Biochemist: The target is a peptidase inhibitor of family I36 from Crossiella: MTALIGSTLAGSALTGTAAAAPNSPCPHSGALCLWDQENYQGNPFNVRALDPAVGTCVDLFDHRWGEGRAKSGFNNGARTASLFTSRSCTGRPYPIDSGSGHPSIPIKSNSVYVY

The starting nanobody, numbered sequentially, is: DVQLVESGGGLVNPGGSLRLSCAASGRTVSTLDTGWFRQAPGKEREFVVAIDWNGAIIDAVSLEGRFTISRDNAKNTVYLQINSLRPEDTAVYYCASREPGEYRPRWEASTMAYWGQGTLVTVSS

Co-folded model of the target and the binder:
């Protein structure tokens, strides 16, 4: 399967992650990891909900991660996370499914719903 | 007049676990942003993990998911569960909190308003 090719590219971009999940650039179990550059590069922002049964809307702008700062993401959580251009998790969702990595996030996100 | 008191530190073997407690008074913890920081000998105080008042948990980059924060509103207490302890986790661990704001500062020691006295965790080699 071509999933190994994606793992190889992610591995070249990450430092010191050999002990983390074998094919994941996001070592934080249950979290959504966001990066401010494409291909899981740059500064990360790692977030999850206190109550994963309900989830929470995270105002990325309020955390200095708005205005489309999130350029790539990997969802190490069990449920789909959704990015939004609004600050209130309203409007058209940009989904990042569980176990999925998006090396390029094209929307100018200002909020994310996480579990 | 928020007061934070940490407890639960001690000497542990590598691979072990600890649960630290941060008992708050003067304010309900669910109305504050609360986080854990640590300071190893000769190093600056560094961010570990936090929970904001709205229930978002923010993890520090380098901790590989070994640190789990939780909050018990009935006991007005925030917990830090530390698993798979390593010698480099040896540090004084501090609970800190701040008022939630319109534009919240980064999770850095300089942005926190209230601090506990700290609790020492020593991981033997």
């Amino acid at each position: 399967m071509t999933a190994l090719i994606g793992s190889t590219l992610a591995g070249s971009a990450l430092t010191g992650t050999a002990a983390a999940a074998p094919n994941s650039p996001c070592p934080h179990s249950g979290a959504l990891c966001l990066w401010d550059q494409e291909n899981y590069q740059g500064n990360p922002f790692n977030v999850r909900a206190l109550d994963p049964a309900v989830g929470t809307c995270v105002d990325l702008f309020d955390h200095r991660w708005g205005e489309g700062r999130a350029k790539s993401g990997f969802n190490n959580g069990a449920r789909t996370a959704s990015l939004f251009t609004s600050r209130s998790c309203t409007g058209r969702p940009y989904p990042i499914d569980s176990g999925s990595g998006h090396p390029s996030i094209p929307i100018k996100s200002n909020s994310v719903y996480v579990y | 007049d928020v007061q934070l008191v940490e407890s639960g530190g001690g000497l542990v073997n590598p691979g072990g676990s600890l649960r630290l407690s941060c008992a708050a008074s003067g304010r309900t913890v669910s109305t504050l942003d609360t986080g854990w920081f640590r300071q190893a000998p000769g190093k600056e105080r560094e961010f570990v993990v936090a929970i904001d008042w709205n229930g978002a948990i923010i993890d520090a980059v380098s901790l590989e998911g070994r640190f789990t924060i939780s909050r018990d509103n009935a006991k007005n207490t925030v917990y830090l569960q530390i698993n798979s302890l390593r010698p480099e986790d040896t540090a004084v661990y501090y609970c800190a909190s701040r008022e939630p704001g319109e534009y919240r500062p980064r999770w850095e020691a300089s942005t926190m308003a209230y601090w506990g006295q700290g609790t020492l965790v020593t991981v033997s080699s």

Structural biologist: All structures and binding effects here come from computation, not experiment.

Biochemist: The first step is Y to F at position 103, in the binder's CDR3, where tyrosine rests against target F61. What happens?

Structural biologist: Predicted binding is essentially unchanged, so Y103 stays. Phenylalanine keeps that contact, and its backbone hydrogen-bonds to target D62 and R64. The hydroxyl seems dispensable.

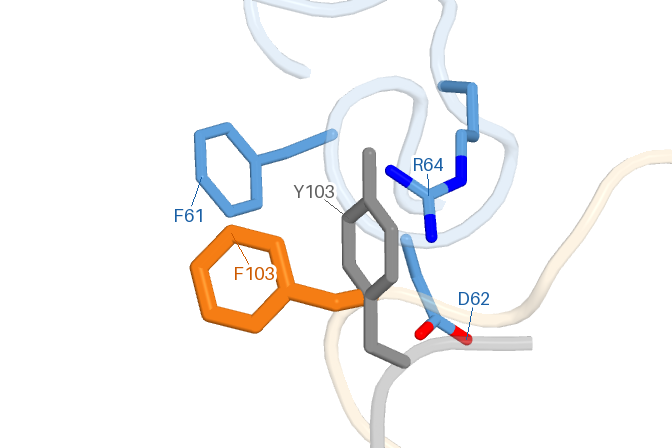
Y to F at position 103 (old side chain gray, new orange) near target F61, D62 and R64 (blue). Each close-up shows one of several predicted models, with close polar atoms joined by dashes; a bond that most other predictions lack is treated as absent in the text.

Biochemist: And N to R at position 54, in CDR2? Asparagine hydrogen-bonds to target C57's backbone and, through its own backbone, to T56.

Structural biologist: Computed binding goes up, and R54 enters the parent sequence. The T56 bond persists, the C57 bond goes, and binder R106 no longer sits near the like-charged target R64. These contacts don't clearly explain the gain.

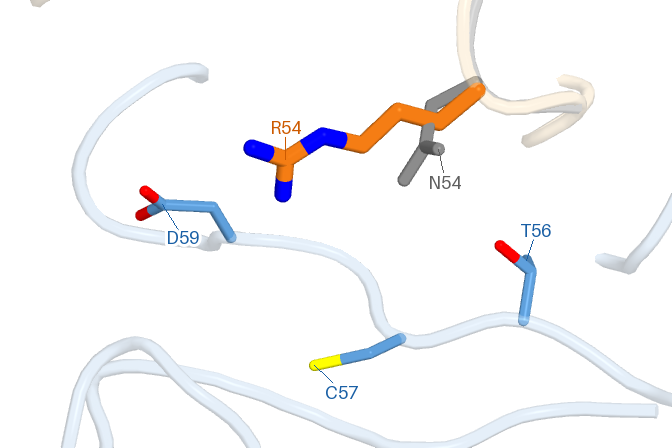
N to R at position 54, with target T56, C57 and D59.

Biochemist: What about D to N at position 33, in CDR1, with G to S at position 55? D33 has no stable contact; G55 pairs backbones with target L50.

Structural biologist: Predicted binding is improved, and both carry forward. N33 hydrogen-bonds to target D62, while S55 keeps the pairing and nestles against L50. Removing a negative charge near D62 may help, but neither swap can be credited alone.

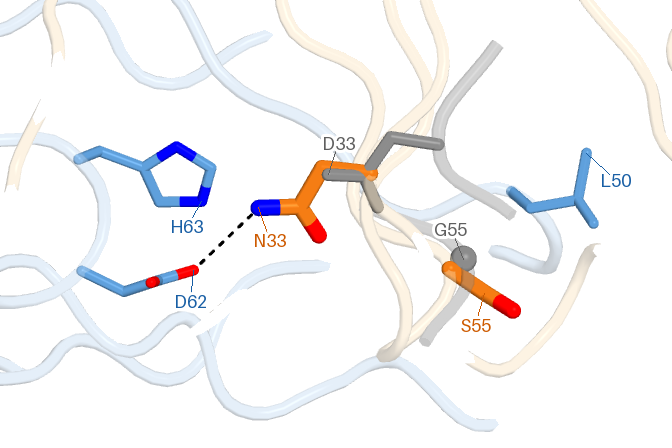
D to N at position 33 and G to S at position 55, with target L50, D62 and H63.

Biochemist: Next come D to G at position 52 and I to Y at position 58. D52 hydrogen-bonds to target H63; I58 contacts F45 and H63.

Structural biologist: The pair is strongly disfavored by the calculation and dropped. No reliable complex emerges. The lost hydrogen bond, the bulkier ring or both could be responsible.

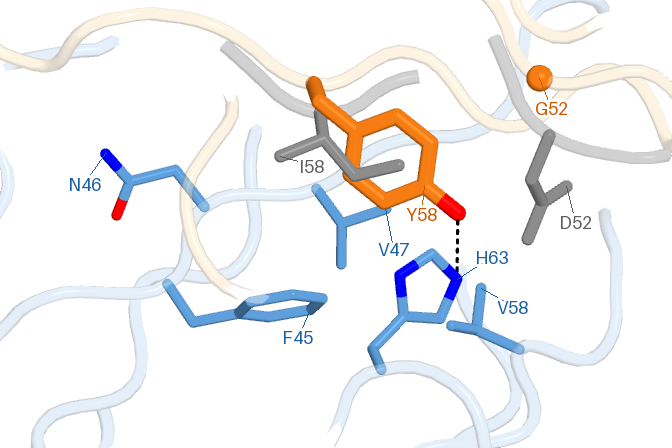
D to G at position 52 and I to Y at position 58, with target F45, V58 and H63.

Biochemist: How about R to G at position 54 with A to G at position 56? R54's backbone bonds to target T56, and A56 leans on V58.

Structural biologist: Computed binding goes down, so neither is kept. The T56 bond survives, but G56 only grazes target R48, T56 and V58. Lost packing or a floppier loop may account for it.

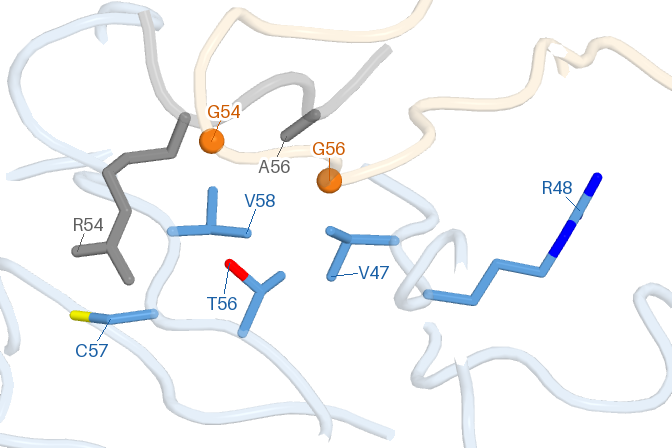
R to G at position 54 and A to G at position 56, with target R48, T56 and V58.

Biochemist: And N to S at position 33, where asparagine hydrogen-bonds to target D62?

Structural biologist: Predicted binding is sharply reduced, and N33 stays. The variant has no dependable placement on the target; perhaps serine is too short to reach D62.

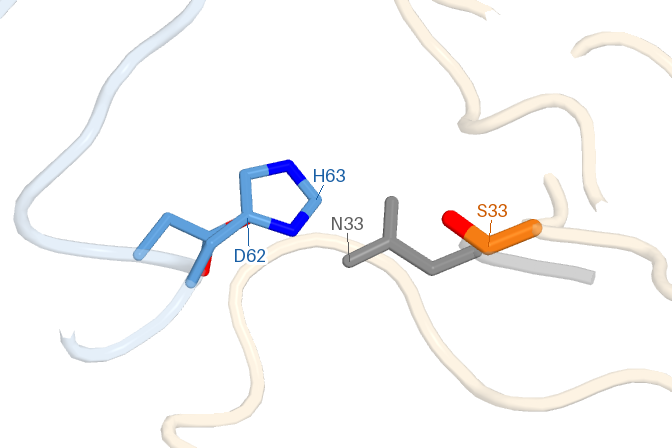
N to S at position 33, with target D62 and H63.

Biochemist: What does A to M at position 56 do to alanine's contact with target V58?

Structural biologist: This variant is far inferior by the score and is discarded. Its binding mode is uncertain, but methionine may be too long for the space.

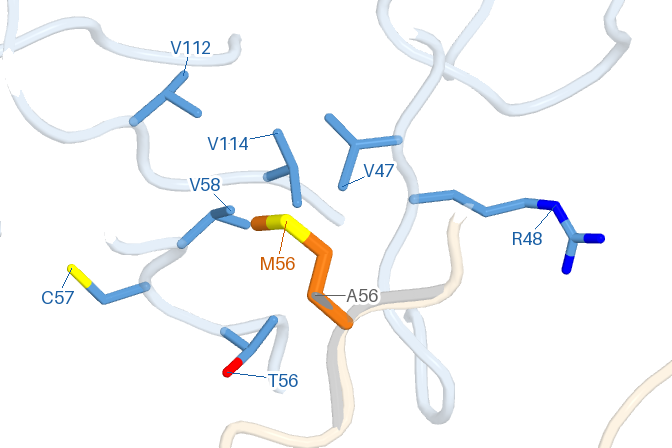
A to M at position 56, laid onto the earlier design's pose, with target V47, T56 and V58.

Biochemist: Take R to W at position 106. In the current parent sequence, arginine lies against target R64 and near R69, both positive too.

Structural biologist: The calculation favors it, and W106 is adopted. Tryptophan lies against target H63 and hydrogen-bonds to it, while binder W107 loses its H63 bond. Relieved repulsion and aromatic packing probably both contribute.

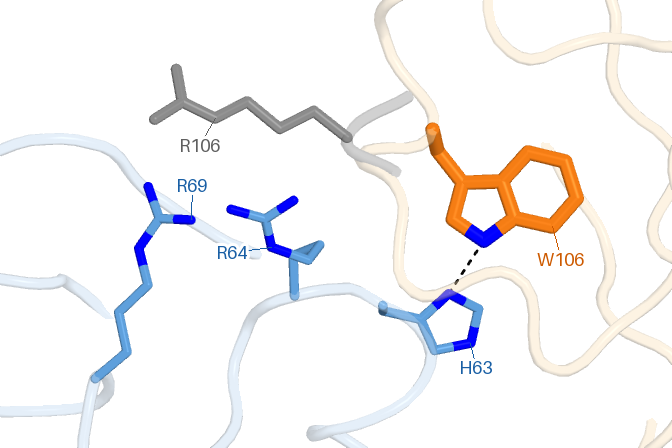
R to W at position 106, with target H63, R64 and R69.

Biochemist: What about A to Y at position 56, again replacing the methyl beside target V58?

Structural biologist: Computed binding goes down steeply, so A56 remains. Tyrosine touches target V47, T56, V58 and H63, hydrogen-bonding to the last. But binder D52 loses its packing with H63, and binder G101 its bond to D62. As with methionine, bulk seems poorly accommodated.

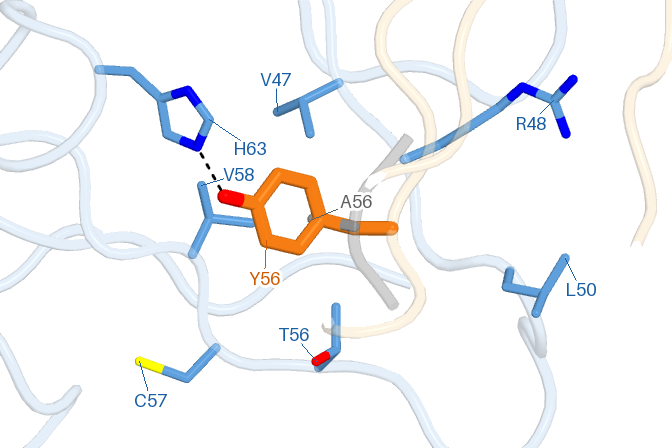
A to Y at position 56, with target V47, T56, V58 and H63.

Biochemist: And D to Y at position 59? Aspartate pairs backbones with target N46 and forms a salt bridge with R48.

Structural biologist: The two are about level by the score, and D59 stays. Tyrosine preserves the pairing and lies against target H28, N46 and R48, which may offset the lost bridge.

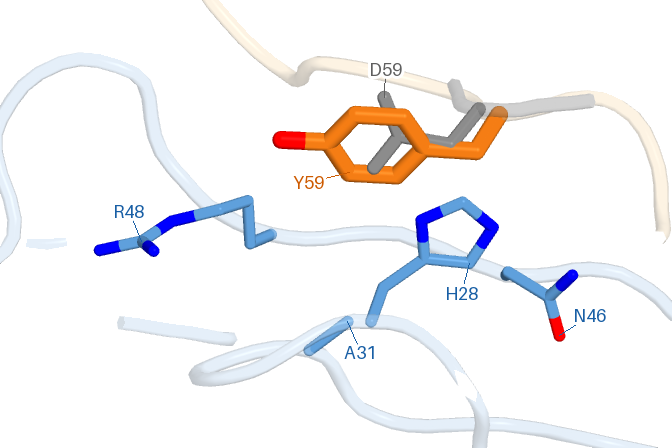
D to Y at position 59, with target H28, N46 and R48.

Biochemist: How does D to S at position 52 fare, given aspartate's hydrogen bond and packing with target H63?

Structural biologist: Predicted binding is reduced, so D52 is retained. Serine only brushes H63, although binder W107 gains contact with target F45. Aspartate's reach and charge probably suit the histidine better.

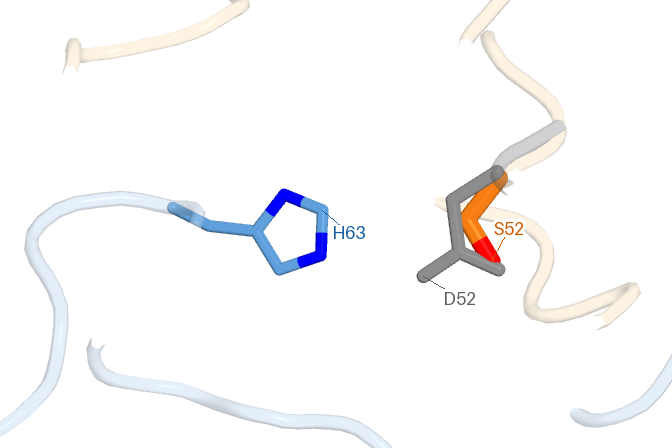
D to S at position 52, with target H63.

Biochemist: Then P to V at position 105, where proline sits against target R64?

Structural biologist: Computed binding holds about steady, and P105 stays. Valine makes the same contact, and binder R98 gains a salt bridge with target D62. Proline's ring appears unnecessary.

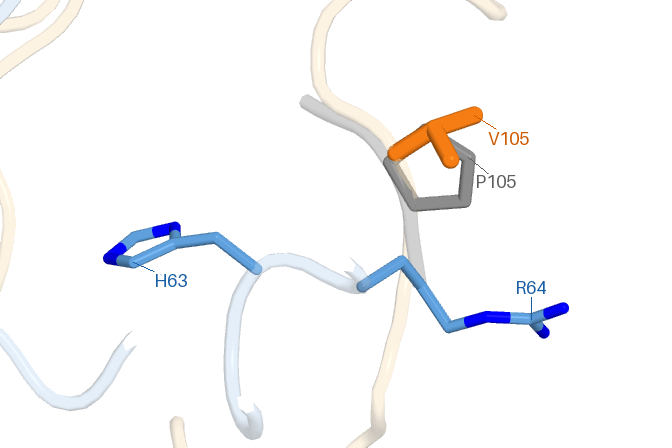
P to V at position 105, with target H63 and R64.

Biochemist: What of M to L at position 112, a CDR3 residue with no lasting target contact?

Structural biologist: It is superior by the score and joins the parent sequence. Leucine makes no stable contact either. The bridge from binder R98 to target D62 appears, but it brought no gain in the previous step, so the contacts leave this unexplained.

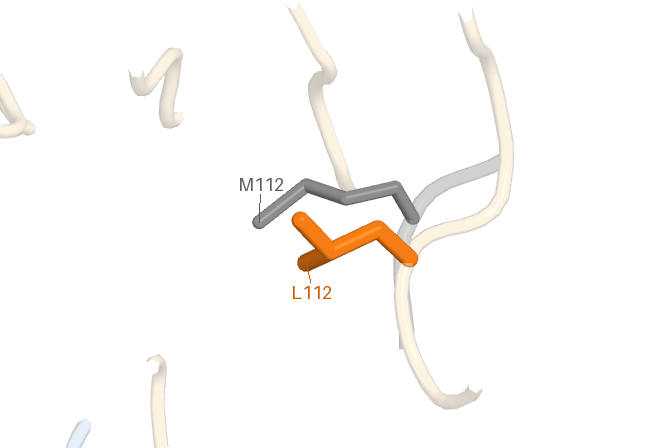
M to L at position 112, with no target residue close enough to draw.

Biochemist: And I to Y at position 57? Isoleucine pairs backbones with target R48 and fits against R48 and L50.

Structural biologist: Predicted binding is greatly reduced, and I57 stays. No trustworthy arrangement is found; the ring might crowd those neighbors and disturb the pairing.

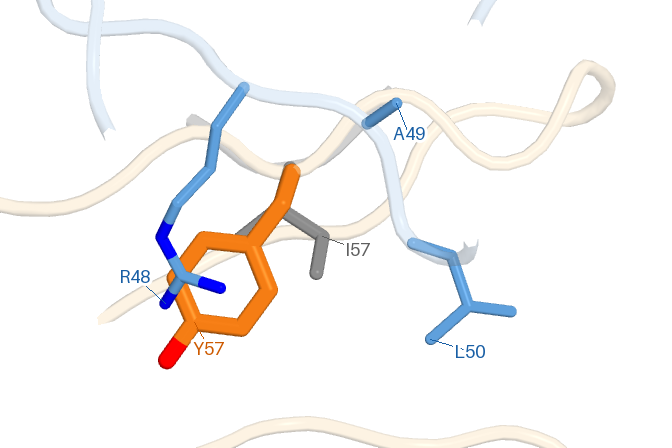
I to Y at position 57, laid onto the earlier design's pose, with target R48, A49 and L50.

Biochemist: Consider W to S at position 107 with A to E at position 113. W107 touches target W65 and R69; A113 has no persistent contact.

Structural biologist: Computed binding goes up, and both are kept. Neither new residue steadily touches the target, but binder R104 regains a backbone pairing with target D62. CDR3 may settle better, though the swaps' contributions can't be separated.

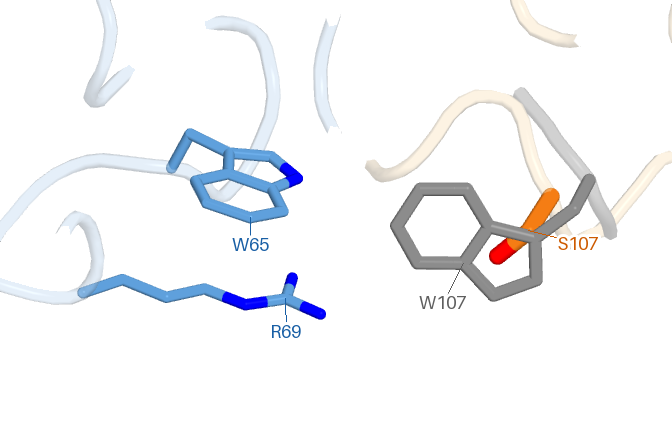
W to S at position 107, with target W65 and R69.

Biochemist: What about N to T at position 33 with E to D at position 108? N33 bonds to target D62, while E108 skims R64.

Structural biologist: The calculation heavily disfavors them, and both are dropped. T33 hardly reaches target D62 or H63, and D108 has no stable contact. Binder R104 and W106 lose their holds on D62 and H63, respectively. The serine result makes position 33 suspect, without clearing D108.

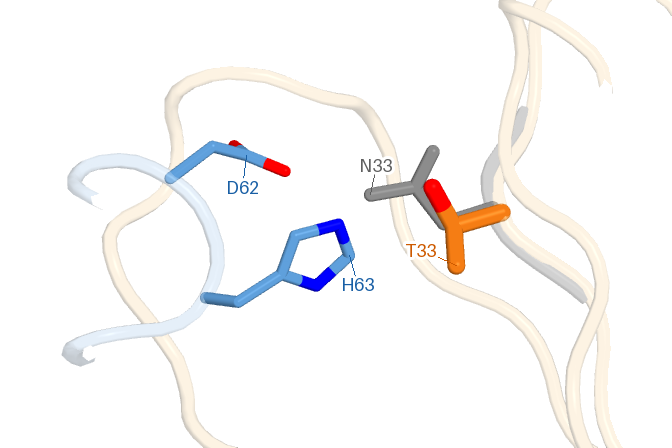
N to T at position 33, with target D62 and H63.

Biochemist: Which design is best overall?

Structural biologist: The parent sequence carrying N33, R54, S55, W106, S107, L112 and E113. Its predicted binding is greatly improved over the start, with a confidently modelled interface: DVQLVESGGGLVNPGGSLRLSCAASGRTVSTLNTGWFRQAPGKEREFVVAIDWRSAIIDAVSLEGRFTISRDNAKNTVYLQINSLRPEDTAVYYCASREPGEYRPWSEASTLEYWGQGTLVTVSS

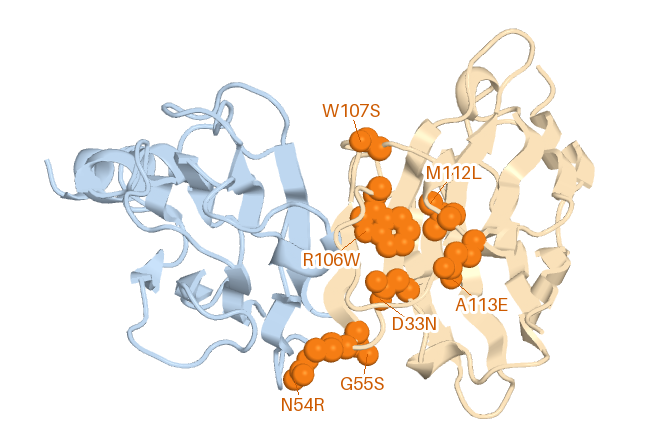
The final complex, target pale blue and binder pale orange, with side chains that differ from the start as orange spheres.

Biochemist: So what does this target want from a binder?

Structural biologist: The predictions favor CDR2 backbone pairing at binder positions 55, 57 and 59 with target L50, R48 and N46. They prefer small alanine at 56 and isoleucine at 57, while 59 accepts aspartate or tyrosine.

Around target D62 and H63, they favor hydrogen-bonding side chains with enough reach: binder N33, D52 and W106, supported by R98 and the CDR3 backbone. Either aromatic tried at 103 suits target F61, and proline or valine serves at 105.

They disfavor bulk at binder position 56, tyrosine at 57, serine at 33 or 52, and arginine at 106 beside the target's own arginines.